Engineer: The target is peptidase M4 from Gammaproteobacteria, possibly a single domain of it: MAHESEKDLSSQVLDWVAQGRVLPLDSLLQRYQGRLDGRLLDLEVEQEGDRIIYELEILRQNGQVIEIKLDAATGEWLTDEGH

The starting nanobody is: QVQLQQSGGGLVQAGGSLRLSCAASGRTSTILIVGWFRQAPGKEREFVGGIGWSSGSTTYADSVRGRFTISRDDAKATVYLQMNSLKPEDTAVYYCATDNSLNPDIPEEDFQIWGQGTQVTVSS

Computed backbone of the complex, before any changes:
Amino acid sequence: MAHESEKDLSSQVLDWVAQGRVLPLDSLLQRYQGRLDGRLLDLEVEQEGDRIIYELEILRQNGQVIEIKLDAATGEWLTDEGH
Amino acid sequence: QVQLQQSGGGLVQAGGSLRLSCAASGRTSTILIVGWFRQAPGKEREFVGGIGWSSGSTTYADSVRGRFTISRDDAKATVYLQMNSLKPEDTAVYYCATDNSLNPDIPEEDFQIWGQGTQVTVSS
Repeated sequence: MAHESEKDLSSQVLDWVAQGRVLPLDSLLQRYQGRLDGRLLDLEVEQEGDRIIYELEILRQNGQVIEIKLDAATGEWLTDEGH
Repeated sequence: QVQLQQSGGGLVQAGGSLRLSCAASGRTSTILIVGWFRQAPGKEREFVGGIGWSSGSTTYADSVRGRFTISRDDAKATVYLQMNSLKPEDTAVYYCATDNSLNPDIPEEDFQIWGQGTQVTVSS
């Protein structure tokens, strides 16, 4: 099942936003002003059953590259592994 | 990396309409905002409007509000600037640009990737 995942997933995400299944990423990132800075280097969208997760790679202003996960439906920053 | 290819533009009489296109390719999933800018001869480049890549939310400069509309074609990763009721004052080179910054203020400096520019000329 190989395809251009980022392009296809971006198209699916926009459909999911229109359906109310996920929150738009640009809107979600506004919620985290003051806790996040920098630039988005990569987005991966994971779907595990009914759960959709935004996985973000961010270049912070201090030069660190971090990876964070957001629940795409709620915007919750997922800091506890295994849930 | 993101690449932007612009098309559209040209010469039109005042009161007319044009649609500009900005096709994105490459790592488009990193785009947060697409902005449109314009630069008239002898003037500084100015913001025209923008669209949130995922949200579809639009913002417009006062000088174009009600006349210009920004939209996105999800299937083609393309953003459009529909320009209606054109005036000679709209004559400029128009640029699309992308922003992947988490900064919610949209200063021109935050837009890293720029299209090549498209001339729009509105004759009176």

Analyst: Every structure and outcome here is a computed prediction, with no measured affinity behind it.

Engineer: With each chain numbered sequentially, the first swap is L102Y. In the binder's CDR3, Leu102 rests against target Leu29, Leu40, Ile58 and the stretch from Leu36 to Arg39, making a backbone hydrogen bond with Gly38. What happens?

Analyst: The mutant scores below the start, which remains the working design. Tyrosine only grazes target Gln30, Gln33 and Gly38, and the hydrogen bond is gone. Its long, polar-tipped ring probably cannot enter the hydrophobic space that leucine fills.

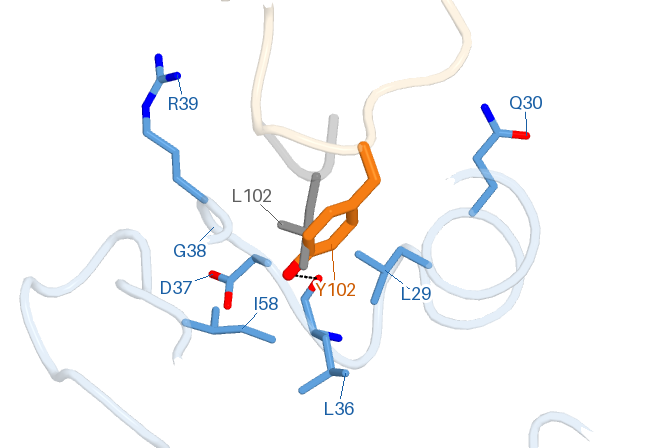
L102Y near target Leu29, Gly38 and Ile58, with the old side chain gray, the new one orange and target residues blue. Each close-up shows one of several predicted models, with close polar atoms joined by dashes; the text follows the consensus of the predictions, so the two can differ.

Engineer: What about Q112R? This CDR3 glutamine lies against target Arg39.

Analyst: It scores about level, so glutamine stays. Arginine keeps the contact but brings two positive charges close together, apparently at little net cost.

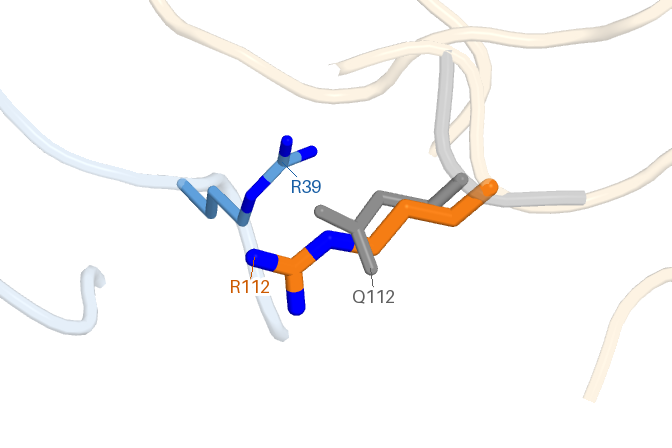
Q112R beside target Arg39.

Engineer: Next is S55P, in CDR2. Ser55 touches target Pro24 and hydrogen-bonds to Asp26 through both backbone and side chain.

Analyst: This one scores far below the working design and is dropped. Proline only brushes target Val17 and Pro24, and the binder shifts, bringing its Trp53 onto target Val13, Leu14 and Leu25. With neither a backbone NH nor a hydroxyl, proline cannot donate to Asp26, which likely unseats the loop.

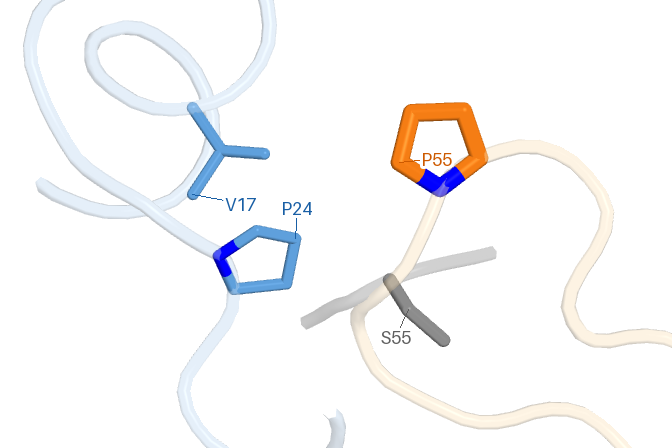
S55P near target Val17 and Pro24, with the old binder laid onto the new pose.

Engineer: In CDR3, Asp99 forms a salt bridge with target Arg39. How does D99S fare?

Analyst: It scores above the working design and replaces it. Ser99 has no steady target contact, but neighboring binder Asn100 now packs against target Leu40. Perhaps a small, neutral residue lets the loop settle against that strand, outweighing the lost charge pair.

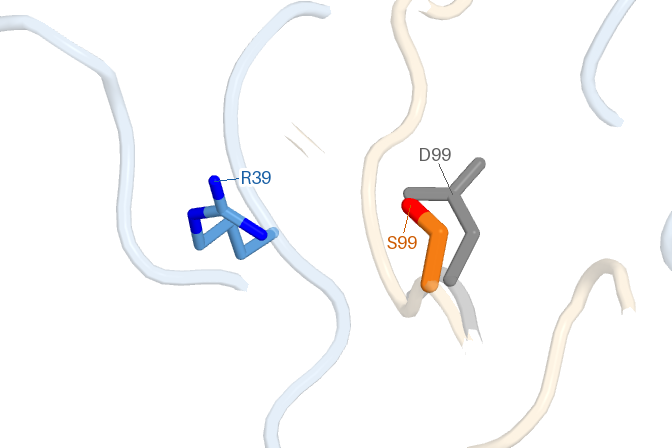
D99S and target Arg39.

Engineer: And P104N, where the CDR3 proline leans on target Gln33?

Analyst: The score hardly moves, and proline is kept. Asparagine still touches Gln33, and its backbone and that of binder Leu102 both hydrogen-bond to it. Those bonds may only offset the loss of proline's rigidity.

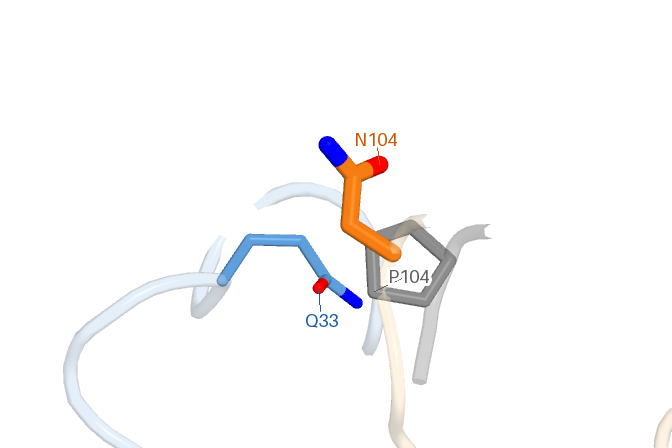
P104N beside target Gln33.

Engineer: Back in CDR2, Ser54 contacts target Pro24. What does S54G do?

Analyst: The two score much alike, so the swap is not adopted. Glycine gives up Pro24 but makes a backbone hydrogen bond to target Asp26, which binder Leu32 now touches too. The serine side chain seems to contribute little.

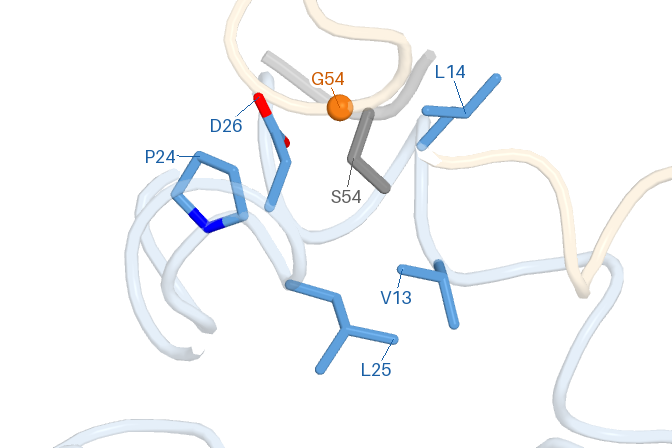
S54G with target Val13, Leu14, Pro24, Leu25 and Asp26.

Engineer: Q112F puts an aromatic ring in place of the glutamine against target Arg39.

Analyst: That scores on a par with the working design, which stands. Phenylalanine also lies against Arg39. With polar, charged and aromatic residues all comparable, this position looks permissive.

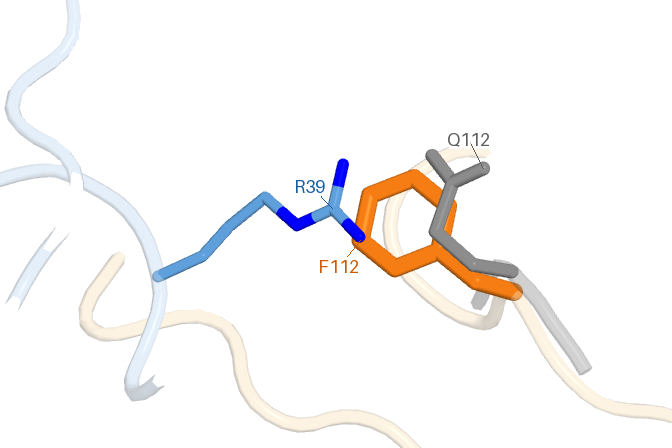
Q112F beside target Arg39.

Engineer: Consider L32I in CDR1. Leu32 packs against target Leu25, Leu29 and Leu40.

Analyst: There is no real change in score, and leucine remains. Isoleucine, which branches closer to the backbone, keeps only Leu40. The contacts don't explain why losing the others costs so little.

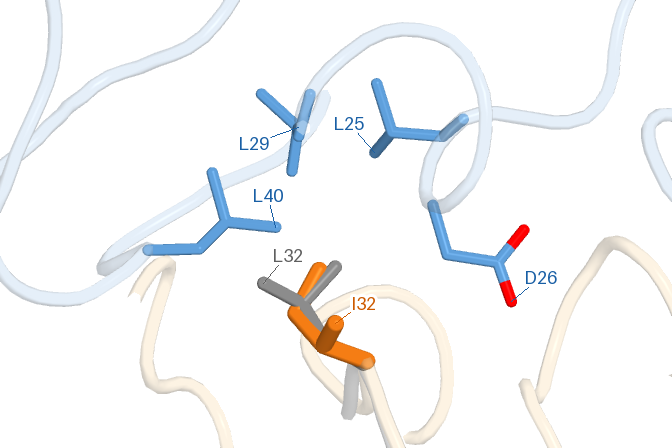
L32I among target Leu25, Asp26, Leu29 and Leu40.

Engineer: What about S54Y, replacing the CDR2 serine that touches target Pro24?

Analyst: The mutant scores above the working design, so Tyr54 is carried forward alongside Ser99. Tyrosine spreads over target Val13, Leu14, Pro24 and Leu25, and its backbone hydrogen-bonds to Asp26. Binder Ser29 also gains target Leu9, and binder Leu32 gains Asp26. Glycine produced the same Asp26 contacts without benefit, so the likelier cause is the ring covering that hydrophobic patch.

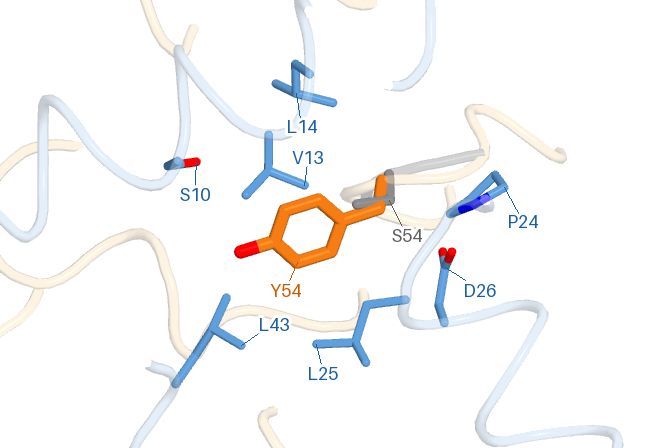
S54Y with target Val13, Leu14, Pro24, Leu25 and Asp26.

Engineer: Next door, S55Y replaces the serine that touches target Pro24 and bonds to Asp26 through backbone and side chain.

Analyst: It scores below the working design, and Ser55 is retained. Tyrosine preserves the Pro24 contact and the backbone bond but loses the side-chain bond. Serine's short reach probably places its hydroxyl just where the carboxylate can accept it. That fits proline too, which loses both bonds and falls further.

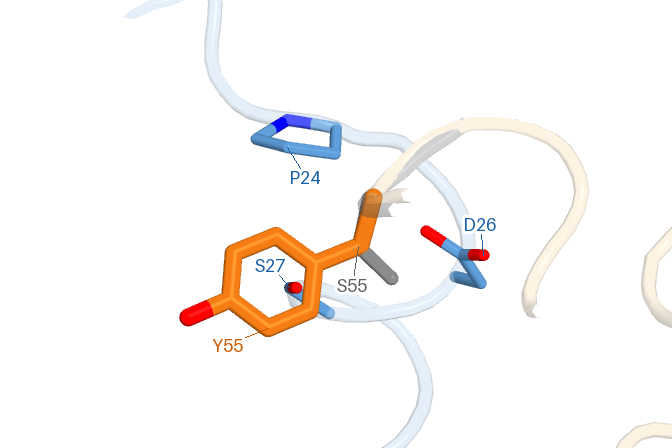
S55Y near target Pro24, Asp26 and Ser27.

Engineer: Trp53, also in CDR2, meets target Asp26 through a backbone hydrogen bond. How about W53K?

Analyst: The score is essentially unchanged, so tryptophan stays. Lysine keeps the backbone bond, which needs no particular side chain. Elsewhere, binder Thr30 and Leu102 pick up target Leu40 and Ile58 respectively, while binder Ser29 loses target Leu43.

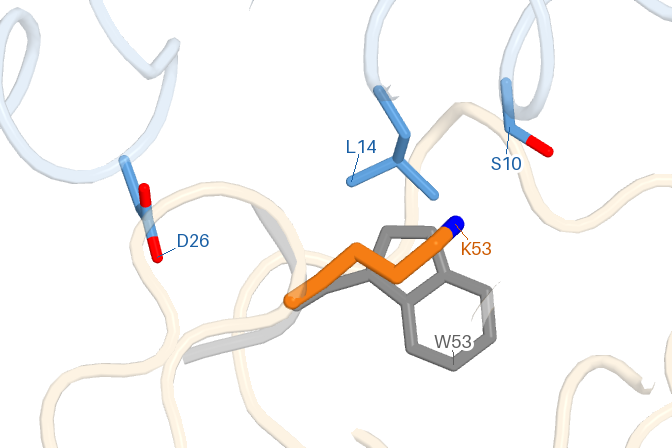
W53K with target Ser10, Leu14 and Asp26.

Engineer: In CDR1, Ser29 sits against target Leu9 and Leu43. What comes of S29Q?

Analyst: It scores about the same and is left out. Glutamine holds both contacts and adds a hydrogen bond to target Asp42, while binder Leu102 touches target Ile58. The new bond may do little more than replace bonds to water.

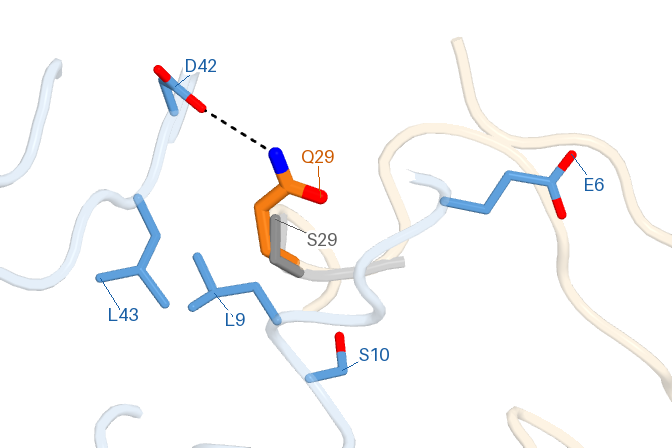
S29Q near target Leu9, Asp42 and Leu43.

Engineer: And W53Q, at the tryptophan whose backbone bonds to target Asp26?

Analyst: Level again, with the working design unchanged. The backbone bond persists, and binder Thr30 touches target Leu40. Together with lysine, this suggests the indole ring is dispensable in this pose.

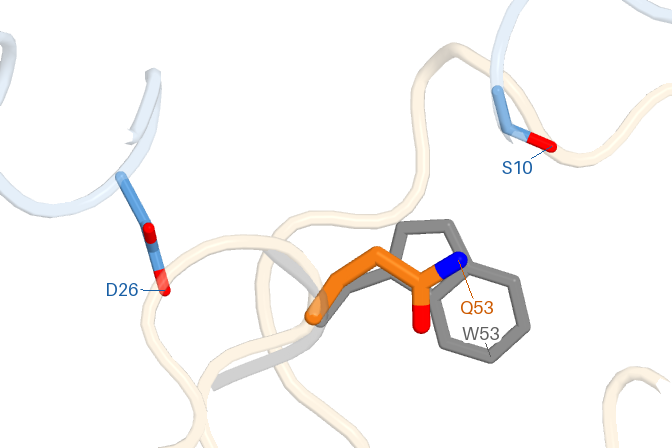
W53Q with target Ser10 and Asp26.

Engineer: R27N replaces the CDR1 arginine that forms a salt bridge with target Asp42.

Analyst: It scores neither above nor below the working design to any real degree, and arginine is kept. Asparagine makes no steady target contact, though binder Thr30 gains target Leu40 and binder Leu102 gains Ile58. The bridge may be worth little, as is common for charge pairs open to water.

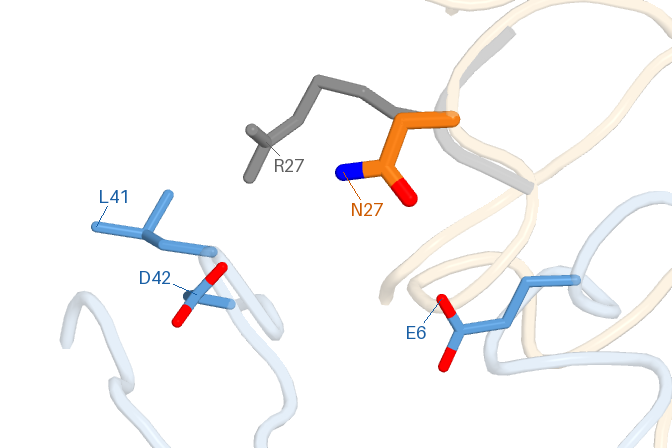
R27N near target Glu6, Leu41 and Asp42.

Engineer: What of S101T? This CDR3 serine only skims target Gly38 and Arg39.

Analyst: The result is a near tie, so serine stays. Threonine is just as loosely engaged. Binder Asn103 gains contact with target Gln33 and a hydrogen bond to the Leu29 backbone, but binder Leu32, Asn100 and Pro104 lose their packing on Asp26, Arg39 and Gln33 respectively. These changes plausibly cancel.

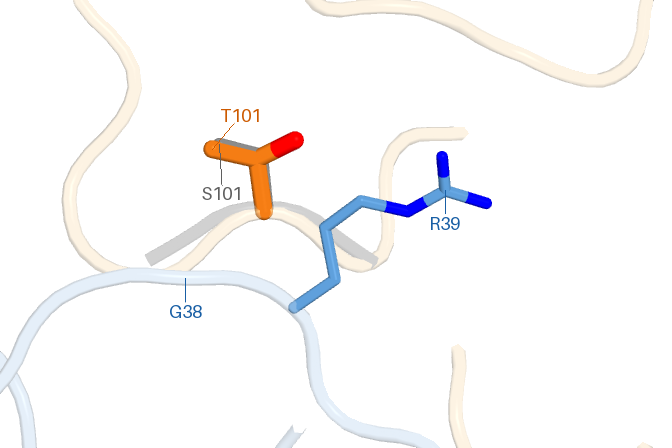
S101T beside target Gly38 and Arg39.

Engineer: Then there is T28I, at a CDR1 threonine in only faint contact with target Ser10.

Analyst: It scores close to the working design and is not taken up. Isoleucine packs against target Lys7 and Ser10, and binder Leu102 touches target Ile58. That polar surface probably offers a hydrophobic side chain little reward.

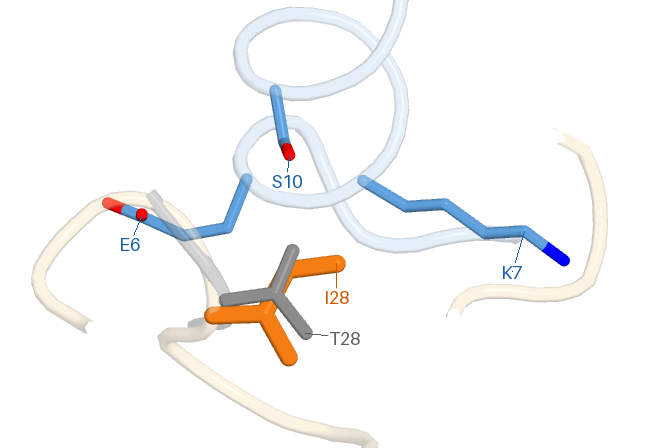
T28I near target Glu6, Lys7 and Ser10.

Engineer: Which design comes out best overall?

Analyst: The one carrying D99S+S54Y, which scores far above the start and has a confidently predicted interface. Its sequence is: QVQLQQSGGGLVQAGGSLRLSCAASGRTSTILIVGWFRQAPGKEREFVGGIGWYSGSTTYADSVRGRFTISRDDAKATVYLQMNSLKPEDTAVYYCATSNSLNPDIPEEDFQIWGQGTQVTVSS

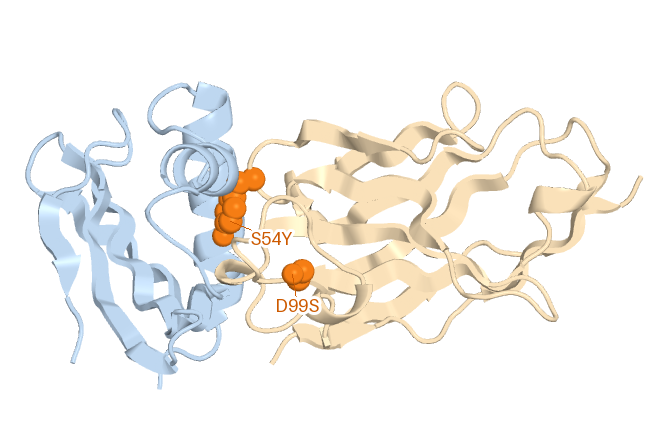
The final complex, with the target pale blue, the binder pale orange and the side chains that differ from the start as orange spheres.

Engineer: So what does this target want from a binder?

Analyst: The predictions favor nonpolar side chains sized to their sites. At binder position 102, leucine suits the space by target Leu29 and Leu40, where tyrosine does not. At position 54, tyrosine suits the patch formed by target Val13, Leu14, Pro24 and Leu25.

They also favor well-placed hydrogen bonds. Binder Ser55 holds target Asp26 with its hydroxyl and backbone, helped by the backbones at 53 and 54. Binder Asn100 and Leu102 pair their backbones with target Leu40 and Gly38, although Asn100 itself is never varied. At position 99, small, neutral serine is preferred to aspartate.

The things to avoid are tyrosine at binder position 102 or 55, and above all proline at 55. Neither starting salt bridge, to target Arg39 or Asp42, appears necessary for predicted binding, and the swaps tried at binder positions 27, 28, 29, 32, 53, 101, 104 and 112 make little difference, even when they add contacts.